The starting design was a 92-residue minibinder that laid its first two helices against a fungal ABM domain-containing protein.

Target: MARKQCTLFVTFYIKPGMIEEWKEAHRPVWAACAAEPECLLFDVFNDPKQPGVFRLLEVWNESREWFETKQLTKPYYETLWAKSKPTWEKEFEIEYFERLGEGCSYREGYLEGGKAMG

Starting binder: SEARSAAASFFLETMFKLGRELGYEEDLLFEVSSDSFMSRIMNGFSGDDSDSEENLREYLRWMVRQLRRVLIRKIGRRAARRFIRELVRLLQ

This is the structural model for those sequences.
Amino acid sequence: MARKQCTLFVTFYIKPGMIEEWKEAHRPVWAACAAEPECLLFDVFNDPKQPGVFRLLEVWNESREWFETKQLTKPYYETLWAKSKPTWEKEFEIEYFERLGEGCSYREGYLEGGKAMG
Amino acid sequence: SEARSAAASFFLETMFKLGRELGYEEDLLFEVSSDSFMSRIMNGFSGDDSDSEENLREYLRWMVRQLRRVLIRKIGRRAARRFIRELVRLLQ
């Protein structure tokens, strides 16, 4: 049986001058995802050499099939896509991974650095 | 909407279940549900947000069209036609 902890990296490519619009469109969904009991890890990263490139790291305590059929179909995504798509330089990308089962660690300071808006 | 969310979830679940019943490997099914396909399903339909029965039928037909396109590329025209025929029957 495949591992249930679906891991994905999502990369967005945003038009210059539209980064704040993109963030405003996504913040409600970032919060909604982070509040889901199945969401084990949710974080958003920006490439300092490419200001319009953002990468999300998500780990869900469910299979990829569950993620695609049950999570991605939730109604709160509908507003997101309508507001987000005009900001895209090109289509976003999703890459799925399995957790290796070793090498994992973190410290409590990780969460403090991730809560700047909050 | 809740109705669109439920329709998309049911459509995708049915697609995965049928694919397994017909003997397709899980890796192939995930190639079908690629990010471009999922993007079209979730954000490419231009119908309004109405929960009318007709709007939901149009959404389902849209999803079937998107899937048919991908399936023809992945498993060929004949197999895609068989898959879509069975899928439409199950969505009734």

Each effect described here came from a computed assessment of a predicted structure, with nothing measured.

Binder helix 1 followed the target from E65 to P75. Its S5 and S9 hydrogen-bonded to the target backbone, its A8, L12 and F16 covered target T73 and T69, and its E13 and R20 formed salt bridges with target K70 and E65. On binder helix 2, F30 rested against target R64, S33 bonded to target E68, and N43 reached target W81. Each variant was built from, and compared with, the best design so far, called the reference.

## Variant 1: F16Y and L60V

Carrying F16Y and L60V, the binder was predicted to bind better than the starting design. The tyrosine kept the ring against target E65 and T69 and added a hydrogen bond to target E68. Binder position 60, in helix 3, had no lasting target contact either way. The new bond was a plausible contributor, though neither mutation was tested alone. This became the reference.

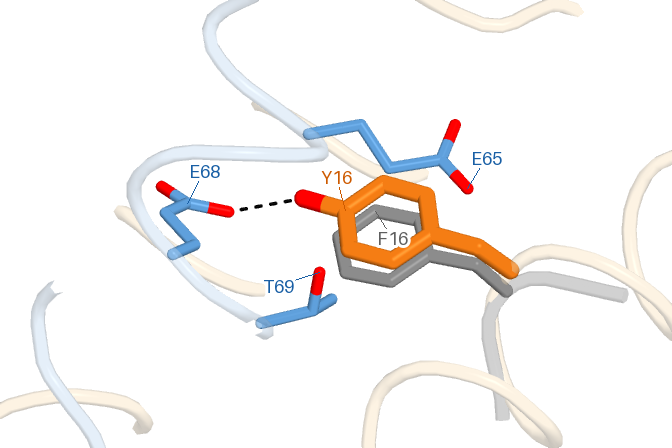
F16Y is shown with the old side chain in gray, the new one in orange, and target E65, E68 and T69 in blue. Dashes in these pictures mark polar contacts in a single prediction; the discussion ignores those that don't recur across predictions.

## Variant 2: S1E, S5Q and S9A

Under S1E, S5Q and S9A, the modelled interface became much weaker. Glutamine still bonded to the target backbone, but lost the serine's bond to target E78. Alanine gave up the bond to the backbone of target T69, and glutamate brought a like charge against target E78. Any of these could have hurt, and none was kept.

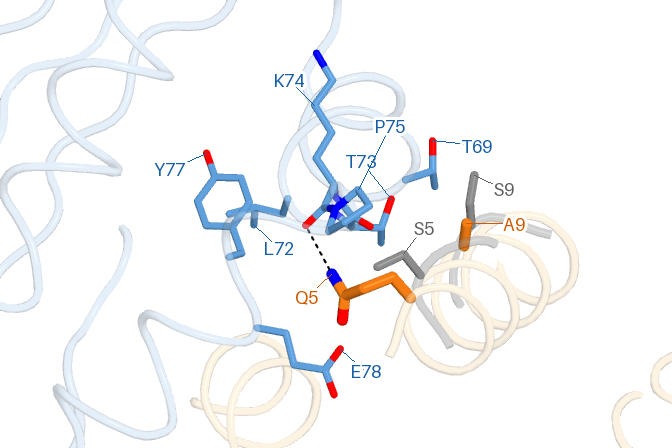
S5Q and S9A appear with target T69, T73, K74, P75 and E78.

## Variant 3: E13A, S39W and M42V

After E13A, S39W and M42V, the binder was expected to bind far more loosely. It could not be placed reliably, so only the old contacts offered clues. Binder E13 had paired with target K70, binder S39 had bonded to target E91, and binder M42 had nestled among target L72, W81 and F92. The reference stood.

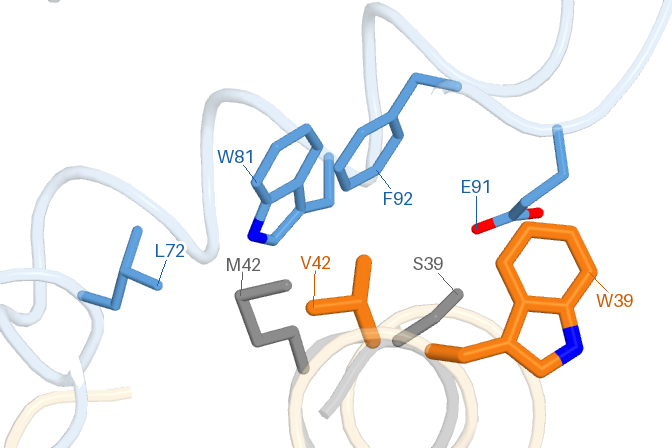
M42V and S39W are laid onto the reference pose, beside target L72, W81, E91 and F92.

## Variant 4: S1K, E26A and S34Q

S1K, E26A and S34Q were predicted to strongly disfavor complex formation. The binder's first residue lost its backbone hydrogen bond to target E78, and binder Q34 merely leaned on target R64 where serine had bonded to it. Alanine removed a like charge near target E65, but any relief was apparently outweighed. The set was dropped.

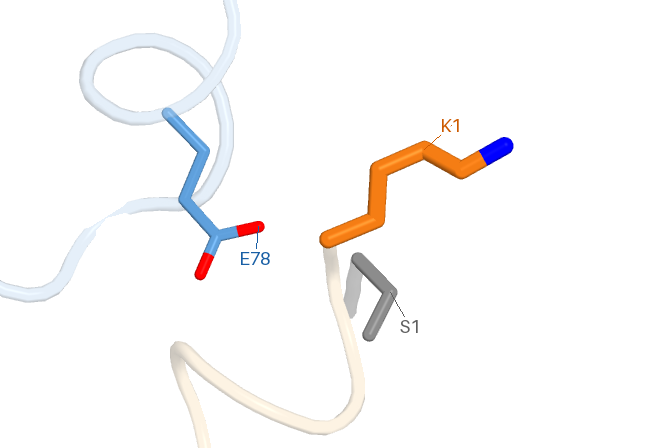
S1K is shown beside target E78.

## Variant 5: E2P and M38I

With E2P and M38I, the binder was computed to bind worse than the reference. Proline only grazed target P75, where glutamate had rested. Isoleucine added contact with target L72, but binder S33 and S39 lost their bonds to target R64 and E91. The extra nonpolar contact may not have repaid those losses, and neither mutation stayed.

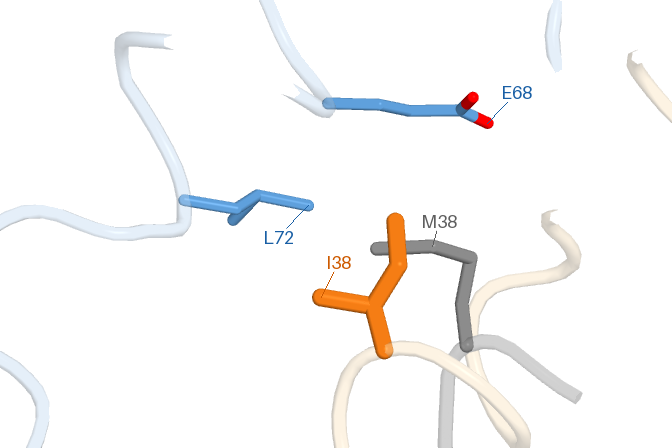
M38I appears with target E68 and L72.

## Variant 6: S1A, R4Y and F30H

Under S1A, R4Y and F30H, the predicted interface weakened. Histidine preserved the contacts with target R64, and tyrosine, like the arginine before it, hardly reached target E78. The losses were the first residue's backbone bond to target E78 and the hold of binder N43 on target W81 and K85, perhaps enough to explain the decline. The reference was retained.

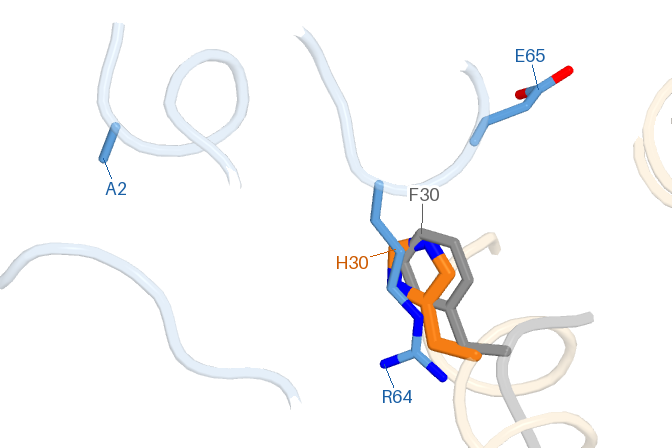
F30H is shown with target A2, R64 and E65.

## Variant 7: S5Y, E26Q and F30L

After S5Y, E26Q and F30L, binding was predicted to be much looser. Tyrosine spread over target T73, E78 and W81 but made neither of the serine's hydrogen bonds. Leucine slipped away from target R64, and binder S33 lost its bonds to target R64 and E68. Both helices seemed less well seated, and the variant was discarded.

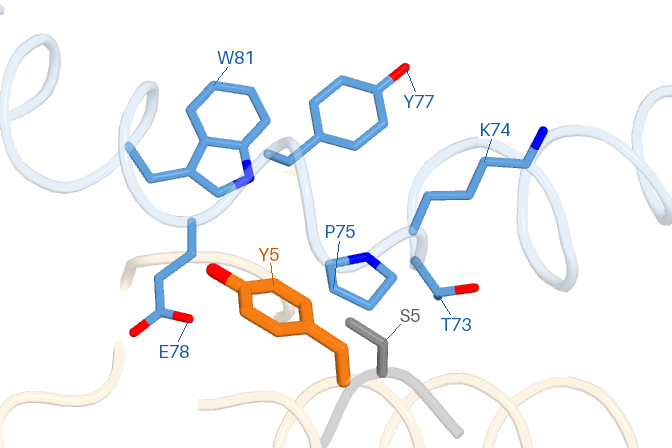
S5Y appears among target T73, P75, E78 and W81.

## Variant 8: S5F, S39L and D49T

S5F, S39L and D49T left predicted complex formation about unchanged. Phenylalanine traded the serine's hydrogen bonds for contact across target T73, K74, P75 and E78. Leucine lost the bond to target E91, while threonine removed a negative charge near target E78. Gains and losses may have cancelled. Nothing was carried forward, but a ring at binder position 5 was evidently tolerable in this company.

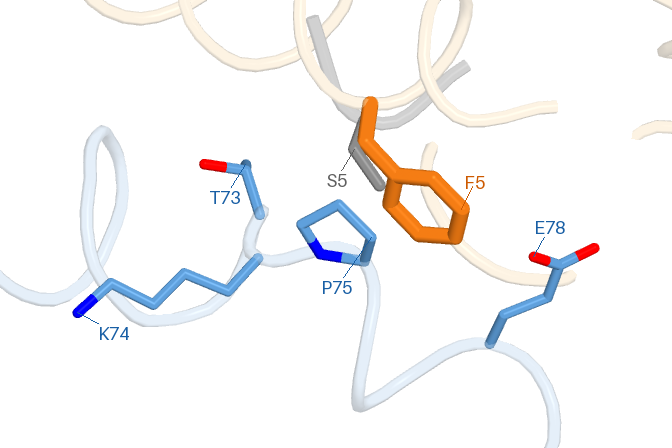
S5F is shown against target T73, K74, P75 and E78.

## Variant 9: S9A, L12V and M42E

Carrying S9A, L12V and M42E, the binder was expected to bind far worse, and no dependable pose emerged. Binder S9 and L12 had both engaged target T69, and the mutations removed a hydroxyl and shortened a nonpolar side chain there. Glutamate introduced a charge where methionine had met target L72, W81 and F92, probably a poor match for that greasy patch. The reference stayed.

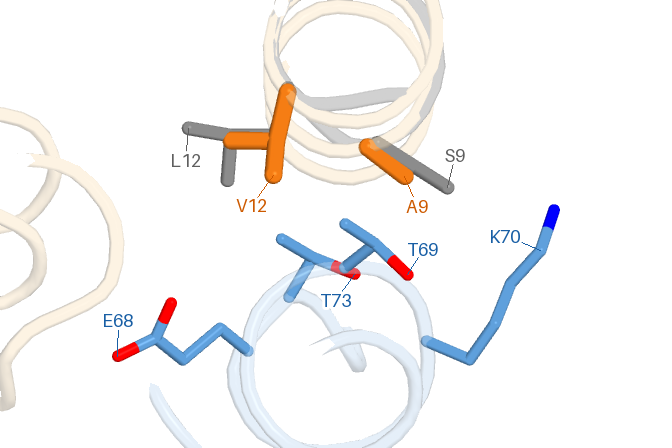
S9A and L12V are overlaid on the reference pose with target E68, T69, K70 and T73.

## Variant 10: A8L, Y16W and F30W

Under A8L, Y16W and F30W, the computed interface grew far weaker. Binder L8 still met target T73, and binder W16 kept the bond to target E68. Binder W30, however, moved to target Y96, giving up both the backbone bond and the packing at target R64. Three enlargements at once may have crowded the interface, and none was adopted.

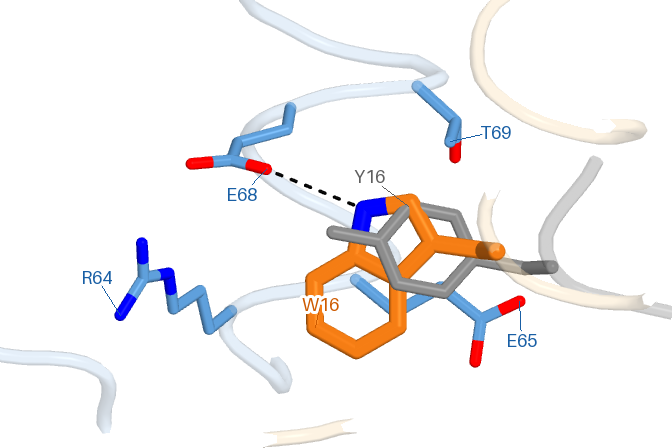
Y16W appears with target R64, E65, E68 and T69.

## Variant 11: F30Y, S33A and N43Q

After F30Y, S33A and N43Q, the binder was predicted to bind much as before. Tyrosine held on to target R64 and added contact with target E65. Alanine lost the bonds to target R64 and E68, and glutamine let go of target W81 and W88 and only brushed target K85. Those contacts were apparently dispensable or compensated. The reference did not change.

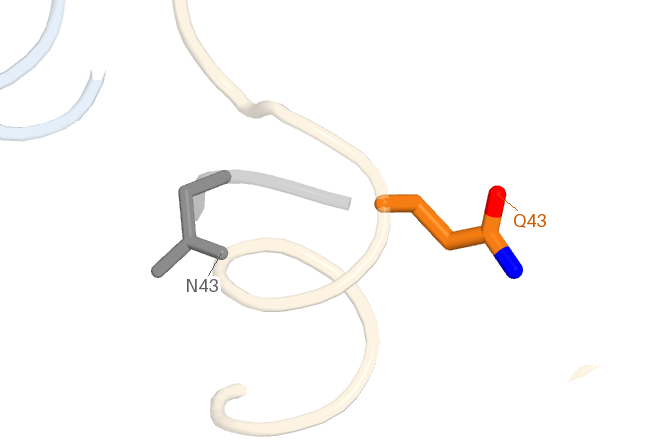
N43Q is shown with the old binder laid onto the new pose and no target residue near enough to draw.

## Variant 12: Y16F, L18A and R40L

Y16F, L18A and R40L were predicted to strongly favor complex formation. Restoring phenylalanine removed the bond to target E68 while keeping the ring on target E65 and T69, so that bond was not essential. Binder positions 18 and 40 made no lasting target contact before or after. Yet the pose shifted, bringing binder F37 onto target L72 and W81. A better overall fit was a possible reason, though the contacts did not reveal which mutation produced it. This became the reference.

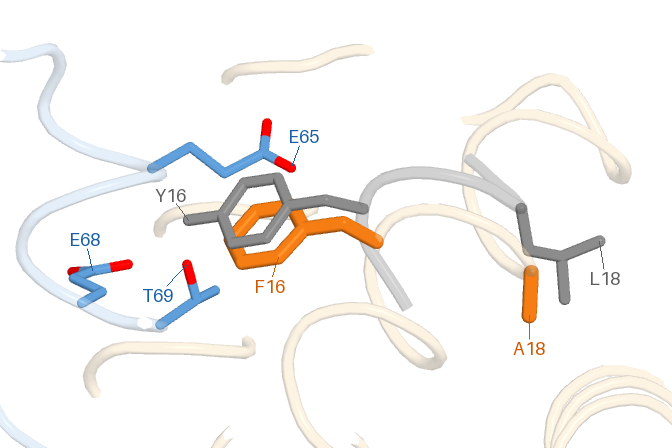
Y16F and L18A appear with target E65, E68 and T69.

## Variant 13: F30L, V32A and F37N

Carrying F30L, V32A and F37N, the binder was modelled as binding like the reference. Leucine reproduced the ring's contacts with target R64 and E65, and binder position 32 remained off the interface. Asparagine largely withdrew from target L72 and W81, while binder R4 gained a salt bridge to target E78 that may have compensated. The mutations were not kept.

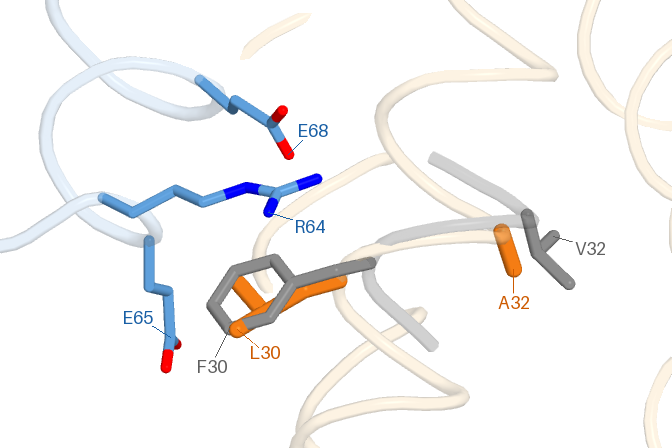
F30L and V32A are shown with target R64, E65 and E68.

## Variant 14: D35A and F37N

Under D35A and F37N, the predicted interface became neither stronger nor weaker. Binder position 35 had no stable partner in either form. Asparagine again surrendered the ring's contact with target L72 and W81, this time with no new salt bridge. That suggested binder F37 was not the main source of the gain in variant 12, which remained the reference.

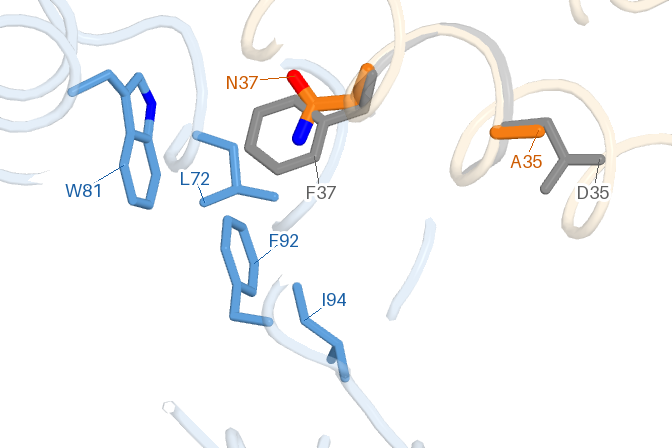
F37N and D35A appear with target L72, W81, F92 and I94.

## Variant 15: E13K and E26V

After E13K and E26V, the expected binding was far looser, and the binder had no trustworthy placement. Binder E26 had lacked a steady contact in the reference, whereas binder E13 had formed the salt bridge with target K70. Lysine would turn that attraction into repulsion, making it the likelier cause, although it was not isolated. Both were set aside.

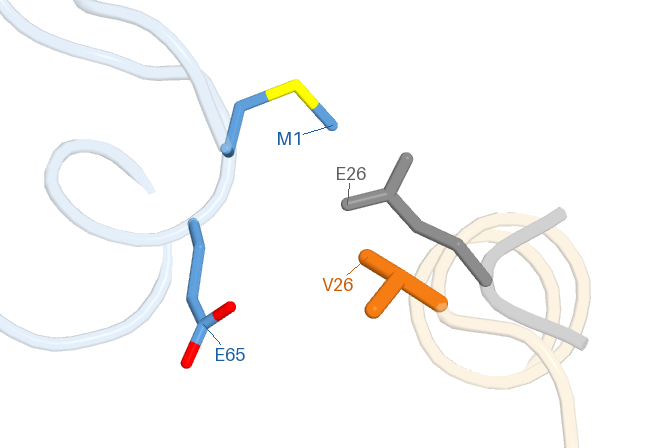
E26V is laid onto the reference pose near target M1 and E65.

## Variant 16: R4K, F30L and F37L

R4K, F30L and F37L were computed to favor complex formation. Lysine, like arginine, only skimmed target E78, and binder L30 preserved the contacts with target R64 and E65. Binder L37 settled on target E68 instead of L72 and W81, and binder S34 gained a backbone hydrogen bond with that same glutamate. The smaller side chains may have let helix 2 sit closer. All three were kept.

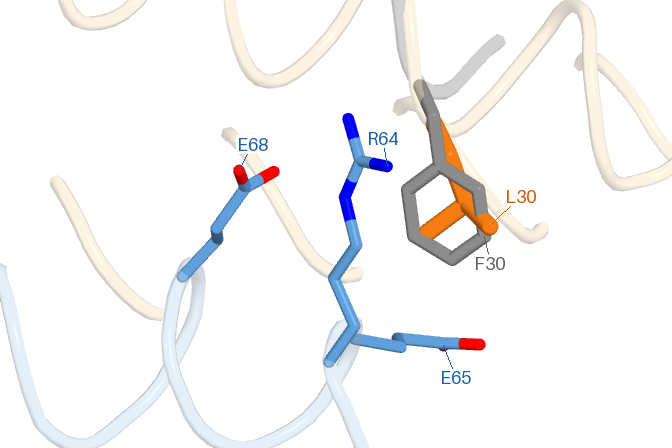
F30L is shown beside target R64, E65 and E68.

## What the target favored

Variant 16 was the best design overall, with a confidently modelled interface and predicted binding far better than at the start. It carried R4K, L18A, F30L, F37L, R40L and L60V, with position 16 back at phenylalanine.

Final binder: SEAKSAAASFFLETMFKAGRELGYEEDLLLEVSSDSLMSLIMNGFSGDDSDSEENLREYVRWMVRQLRRVLIRKIGRRAARRFIRELVRLLQ

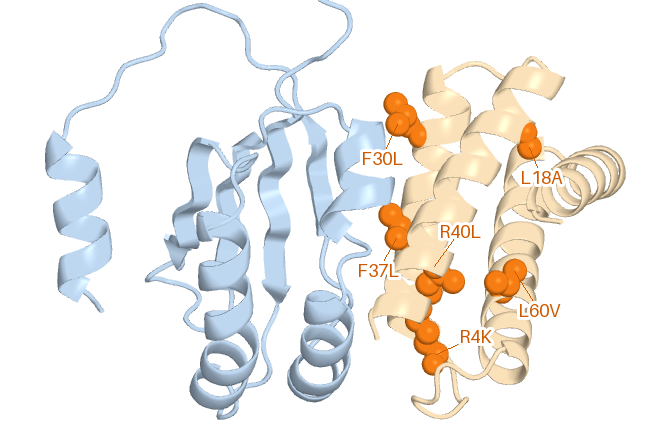
The whole final complex shows the target in pale blue, the binder in pale orange, and side chains that differ from the start as orange spheres.

On binder helix 1, the predictions favored retaining the original contact face. Serines at 5 and 9 bonded to the target backbone, nonpolar A8, L12 and F16 covered the target's threonines, and an acid at 13 and a base at 20 complemented target K70 and E65.

On binder helix 2, they favored leucines at 30 and 37, resting on target R64, E65 and E68, with serines at 33 and 34 supplying hydrogen bonds, though positions 30, 33 and 37 tolerated alternatives. Binder M38, I41 and M42 gave nonpolar cover to the target's aromatic patch of W81, W88 and F92.

The predictions argued against removing or reversing the charge at binder position 13, losing the hydroxyl at 9, replacing S1, putting valine or glutamate at 42, or putting tryptophan at 30. Each warning was an inference from combined mutations. The largest predicted gain included two mutations outside the contact surface, so positions that might influence how the helices sit also deserved attention.